The target was a DUF4404 family protein from Pseudomonadota.

Target sequence: MSSDLKKLVDELEVLLIERGGSLDAPARREFEGQIERLRTSIDGADVVRTAWLRKEALQTLASLLSVLTNVITLLK

Starting minibinder sequence: DEDEEDEEDEEEIEEKRQKIILEALEPILKITLSFLSAIFSIIAIYKKKGGGEEAKEEVKKEIRRIIKKAESEIAAAMKRSSKKLEKVEKEAES

Predicted structure:
Amino acid sequence: MSSDLKKLVDELEVLLIERGGSLDAPARREFEGQIERLRTSIDGADVVRTAWLRKEALQTLASLLSVLTNVITLLK
Amino acid sequence: DEDEEDEEDEEEIEEKRQKIILEALEPILKITLSFLSAIFSIIAIYKKKGGGEEAKEEVKKEIRRIIKKAESEIAAAMKRSSKKLEKVEKEAES
């Protein structure tokens, strides 16, 4: 279960590396930061058994979509 | 005197919480991956076709629609997970 989540986070990072060339540098750094926050939250779920930490991982996923709101500016 | 049974019950409840949260994380992450991949593909197609101002506006509209849909689906999944967690909490109190 948790190894499957880590694999999906790895896929997010690969997607950014392979397809993120259209992002400007600040957006790419923000995206990378959100991926690392997500990875940390998932690792914390394995070590610290708290529902609060896992809720933060879900909120980090929602924040990734807010970074994408700026993707539209790449077409200016 | 019987406090050790209560600790074992709390451990079972925590396992139920973890399972619910982990089960919610996987589909939400898959939703995020799917929408991100779609958005990058749309941008790549636009740039390969030489992109015009009219095509640029259609691409922007499609990306906005996709982002809004992704936010809605993720919010719904989070709400369902919260309801399951509330049910586990009520069972623990009973």

None of these binders was made or assayed; the structures and the effects on binding are all predictions.

The first mutant, Leu33Ile in the binder's first helix, ranked about level with the starting design, which remained the template. Neither could be placed reliably on the target, so there were no contacts to compare.

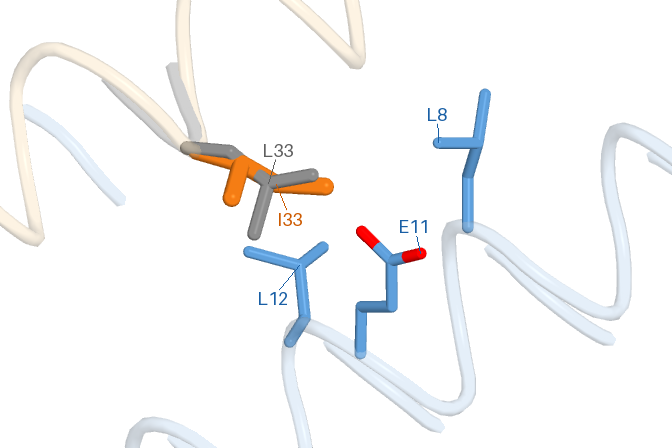
Leu33Ile, with the old side chain in gray, the new one in orange, and target residues Leu8, Glu11 and Leu12 in blue. The close-ups each come from a single predicted structure, whose polar contacts are dashed; a bond that most other predictions lack is treated as absent in the text.

Lys60Gln, in the second helix, was predicted to make little difference. Removing this positive charge left the binding mode unresolved, and the template was unchanged.

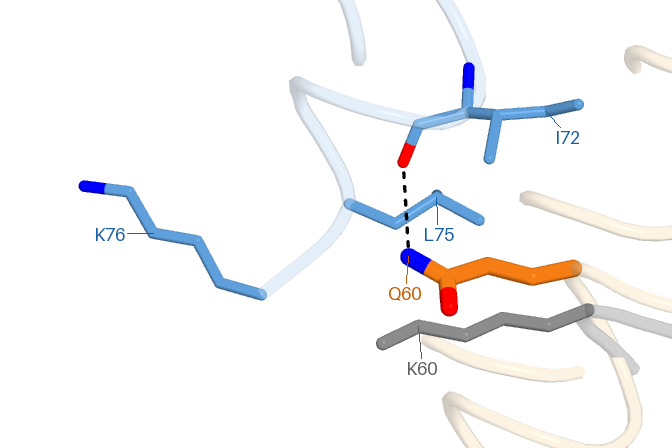
Lys60Gln with target residues Ile72, Leu75 and Lys76.

Arg64Phe, a turn further along, also ranked about the same and was set aside. An aromatic ring offered more nonpolar surface than arginine, but no dependable complex emerged.

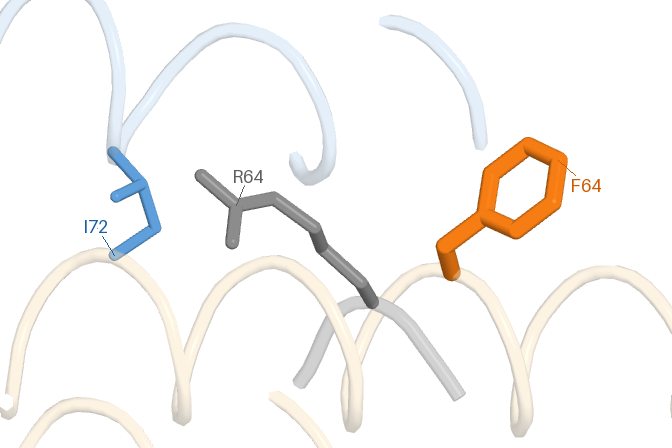
Arg64Phe with target Ile72.

Glu14His, in the first helix, was predicted to be neutral and was not kept. With either side chain, the binder's position on the target was uncertain.

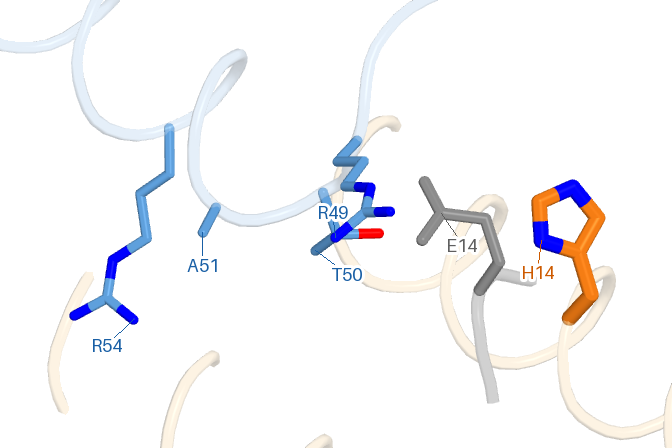
Glu14His with target residues Arg49, Thr50, Ala51 and Arg54.

Pairing Glu14Trp with Ile28Leu left the ranking essentially unchanged. A large ring and a differently branched aliphatic side chain did not settle the first helix onto a site, so the starting design stayed the template.

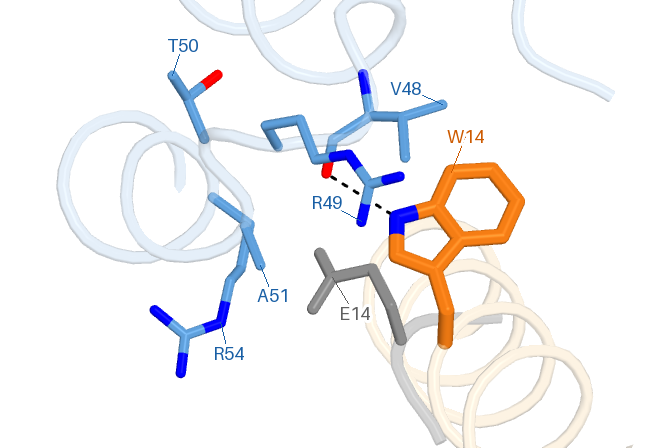
Glu14Trp with target residues Val48, Thr50 and Arg54.

The mutant combining Glu14Leu, Ala24Ser, Leu33Ile and Ser37Ala was predicted to bind better and became the template. The binder now had a defined position, with its first helix along a leucine-rich target surface. Binder Ile33 lay against target Leu8 and Leu12, and Ala37 against target Leu15, a nonpolar neighbor plausibly better suited to alanine than to serine. Leu14 only grazed target Val47, and Ser24 had no consistent partner. Leu33Ile had been insufficient alone, and the gain could not be assigned to any single replacement.

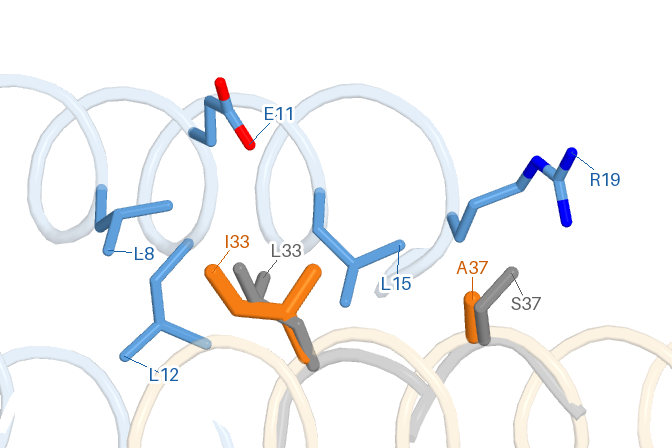
Leu33Ile and Ser37Ala with target residues Leu8, Leu12, Leu15 and Arg19.

Leu36Ile with Phe40Tyr ranked lower and was discarded. In the template's first helix, Leu36 touched target Phe31 and Leu68, while Phe40 sat among target Leu15, Arg19, Gly20, Leu23, Phe31 and Leu68. The mutant no longer had a reliable binding mode. A hydroxyl in this mostly nonpolar pocket may have been costly, although the altered shape at position 36 could also have contributed.

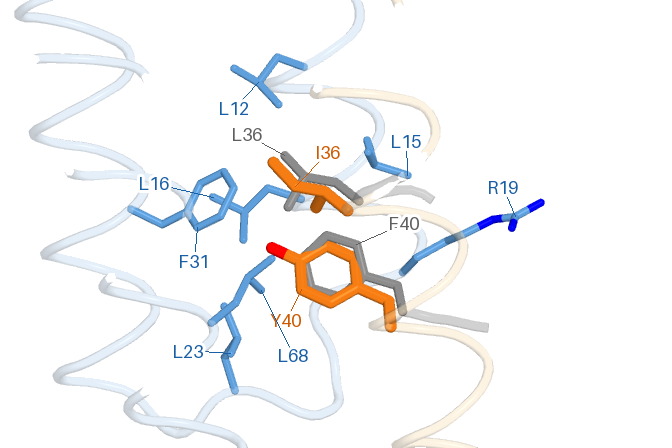
Leu36Ile and Phe40Tyr with target residues Leu15, Arg19, Leu23, Phe31 and Leu68.

Together, Leu25Lys and Ala37Arg were expected to reduce affinity sharply, and neither was retained. Binder Leu25 had rested on target Leu5, Leu53 and Ala57, and Ala37 on target Leu15; the mutant could not be positioned with confidence. Both replacements put long, charged side chains at hydrophobic contacts, where shedding water would probably be expensive.

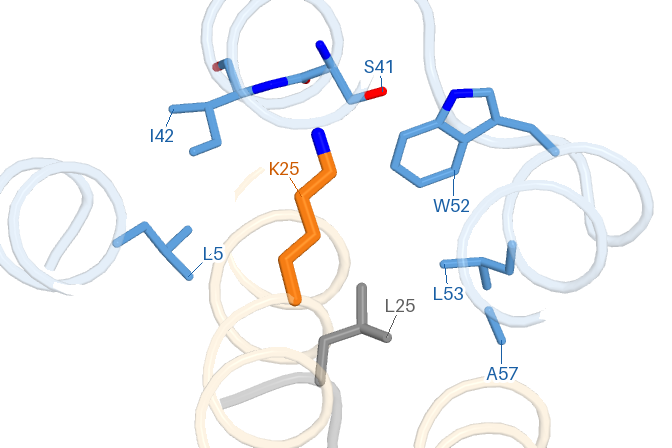
Leu25Lys with target residues Leu5, Leu53 and Ala57.

Leu36Val alone ranked higher and was carried forward. Valine kept the contacts with target Phe31 and Leu68 and added Leu15, while binder Phe40 now reached target Leu16. The shorter side chain may have let the helices sit closer. Since valine branches near the backbone as isoleucine does, such branching alone was unlikely to explain the earlier Leu36Ile and Phe40Tyr result.

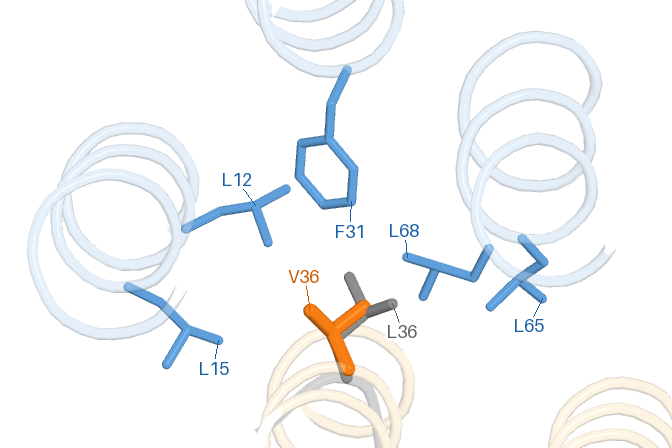
Leu36Val with target residues Leu15, Phe31 and Leu68.

Phe40Leu with Tyr46Lys was predicted to be harmless but offered no clear gain, so the template stood. Leu40 retained only target Arg19 and Leu23 from the phenylalanine's pocket, and Lys46, late in the first helix, merely brushed target Leu75, where tyrosine had packed. Meanwhile, binder Leu29 picked up target Leu5 and Leu61, which may have offset those losses.

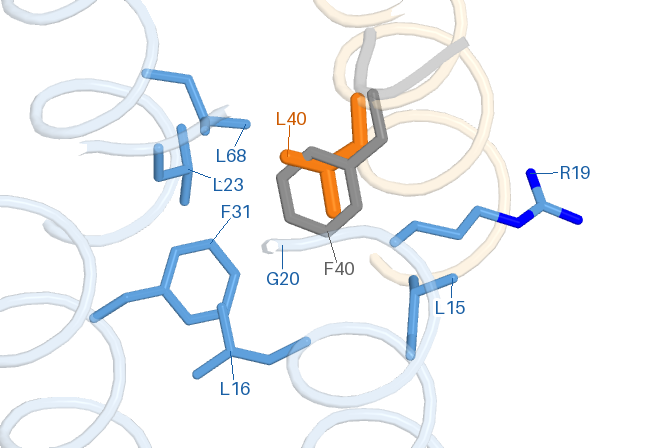
Phe40Leu with target residues Leu15, Leu16, Arg19, Leu23 and Phe31.

The first-helix pair Ile21Asn and Leu29Ser was predicted to bind worse and was dropped. Asn21 kept isoleucine's contacts with target Thr50 and Arg54, added Ala51 and hydrogen-bonded to Thr50. Ser29, like leucine, touched target Leu8. Further hydrogen bonds appeared elsewhere, but binder Leu25 lost target Ala57, and binder Glu26 and Lys30 lost target Leu8. The new polar interactions apparently did not repay the loss of hydrophobic surface.

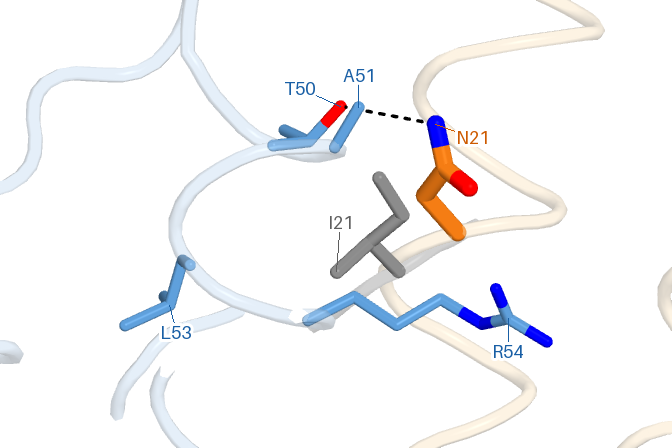
Ile21Asn with target residues Thr50, Ala51 and Arg54.

Glu26Ile combined with Lys60Gln was expected to enhance affinity, and both entered the template. Binder Glu26 had touched target Leu8 while holding its negative charge near target Asp4. Isoleucine removed that likely repulsion and nestled against target Leu5 and Leu8. Gln60 preserved lysine's contact with target Ile72 and added a hydrogen bond to its backbone. Binder Tyr46 and Ser81 gained hydrogen bonds to the target's Lys76 backbone and Arg54, respectively, while binder Ile28 loosened from target Leu58. Either replacement could have mattered, since Lys60Gln had been tried alone only before there was a defined interface.

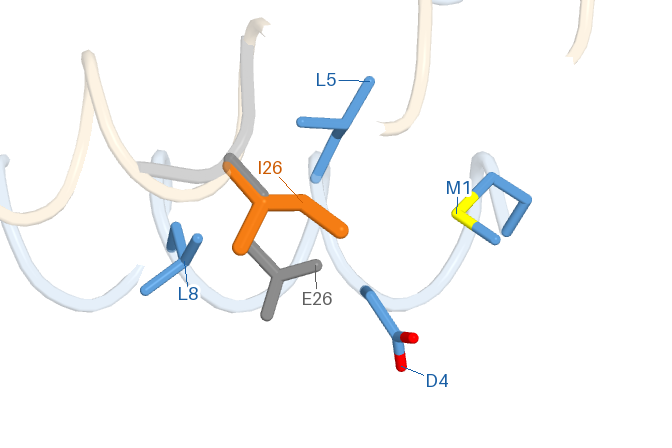
Glu26Ile with target residues Asp4, Leu5 and Leu8.

Ile26Leu with Phe40Tyr ranked far lower and was rejected. Leu26 touched target Met1, Asp4 and Leu5 but gave up Leu8. Tyr40 touched target Arg19, Gly20 and Leu68 but lost Leu15, Leu16, Leu23 and Phe31. The hydrogen bond from the binder's Ala37 backbone to target Arg19 also disappeared. Both mutants containing Tyr40 had now ranked lower, suggesting that the pocket disfavored the hydroxyl, though neither isolated it.

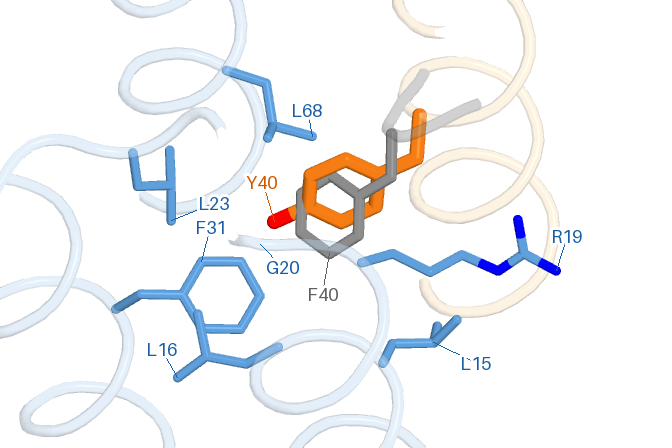
Phe40Tyr with target residues Leu15, Arg19, Gly20, Phe31 and Leu68.

Gln18Ala and Lys56Arg were predicted to be helpful together and were adopted. In the first helix, Ala18 kept glutamine's contacts with target Val47 and Thr50. In the second, Arg56 lost lysine's hydrogen bond to the target Leu75 backbone but lay against both Leu75 and Lys76. Binder Ile26 also gained target Asp4, and Leu29 gained target Leu61. Alanine's preference for helices or arginine's broader reach might have helped, but the contacts did not settle the cause.

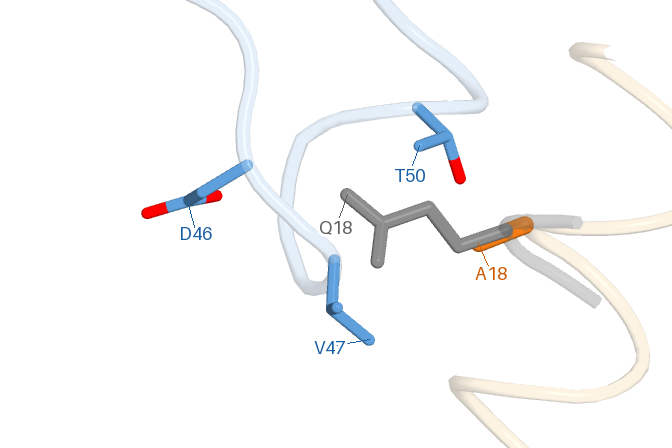
Gln18Ala with target residues Asp46, Val47 and Thr50.

The Ile43Leu mutant was predicted to bind better and became the template. At this first-helix position, isoleucine had touched only target Ser22, whereas leucine bridged Ser22 and Leu75. The backbone of binder Ala44 also formed a hydrogen bond to target Ser22. As the two side chains are isomers, the benefit probably came from shape.

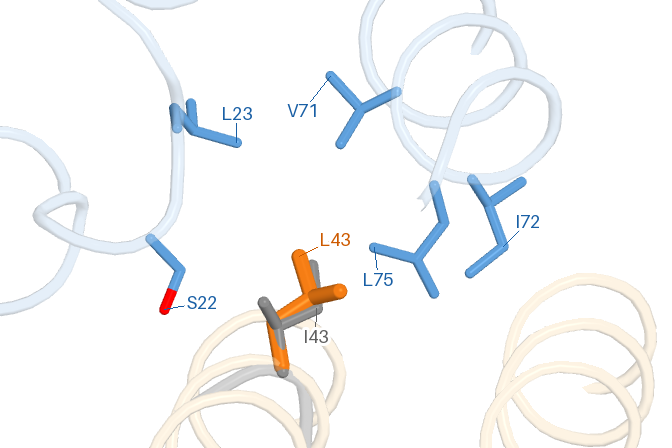
Ile43Leu with target residues Ser22, Leu23 and Leu75.

Ile28Arg was predicted to be very harmful and was not kept. Binder Ile28 had only skimmed target Leu58 and Leu61. Arginine pressed against Leu58, but earlier in the same helix Ala18, Leu22 and Leu25 lost their contacts with target Val47, Met1 and Leu53, respectively. A bulky charged group beside the target's leucines may have shifted this stretch of the binder.

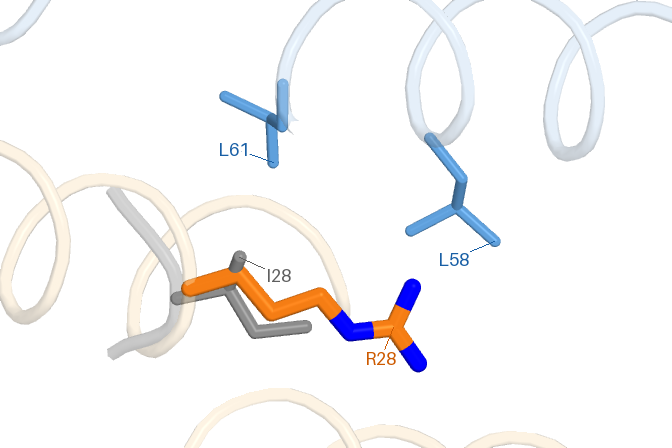
Ile28Arg with target residues Leu58 and Leu61.

Leu22Val ranked alongside the template, which kept its leucine. Valine maintained this first-helix position's contact with target Met1 and added Leu5. The extra contact brought no evident benefit, suggesting that either aliphatic side chain sufficed.

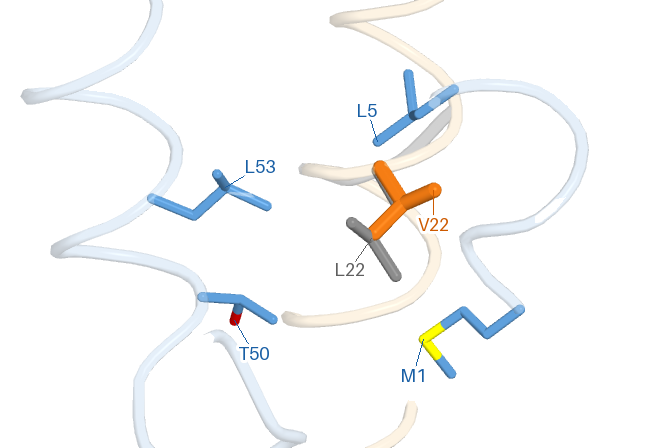
Leu22Val with target residues Met1 and Leu5.

The best design overall was the template that resulted from Ile43Leu, and it was predicted to bind far better than the start, with a confidently modelled interface. It carried Glu14Leu, Gln18Ala, Ala24Ser, Glu26Ile, Leu33Ile, Leu36Val, Ser37Ala, Ile43Leu, Lys56Arg and Lys60Gln.

Final sequence: DEDEEDEEDEEEILEKRAKIILESLIPILKITISFVAAIFSILAIYKKKGGGEEAREEVQKEIRRIIKKAESEIAAAMKRSSKKLEKVEKEAES

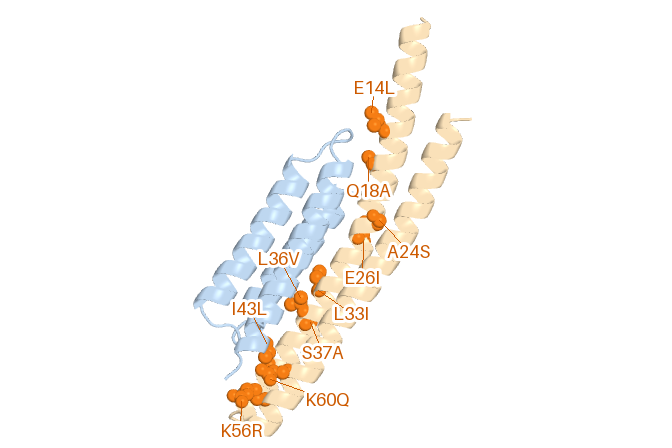
The final complex, with the target in pale blue, the binder in pale orange and side chains that differ from the start as orange spheres.

Overall, the predictions favored a long nonpolar face on the binder's first helix, fitted to the target's leucines. Binder Ile21 covered target Thr50 and Arg54, and aliphatic residues at 25, 26, 29 and 33 covered target Leu5, Leu8, Leu12, Leu53 and Leu61. Compact Val36 and Ala37 sat against target Leu15, Phe40 filled the adjoining pocket, and Leu43 reached target Leu75. Valine at 36 and leucine at 43 had the clearest support, each having been isolated, while leucine at 40 was tolerated in a paired replacement.

Around this face, the favored design had nonpolar Val59, Ile63 and Ile67 on its second helix, along with Arg56 beside the target's C-terminus. Polar binder side chains supplied hydrogen bonds: Ser41 to target Arg19, Ser81 and Ser82 to target Arg54, and Tyr46, Lys47 and Gln60 to the target backbone.

The predictions argued most directly against arginine at binder position 28, even though the isoleucine there made little contact. With less certainty, because they were changed in pairs, positive charges at 25 and 37, small polar residues at 21 and 29, tyrosine at 40, and glutamate at 26 near target Asp4 were also disfavored.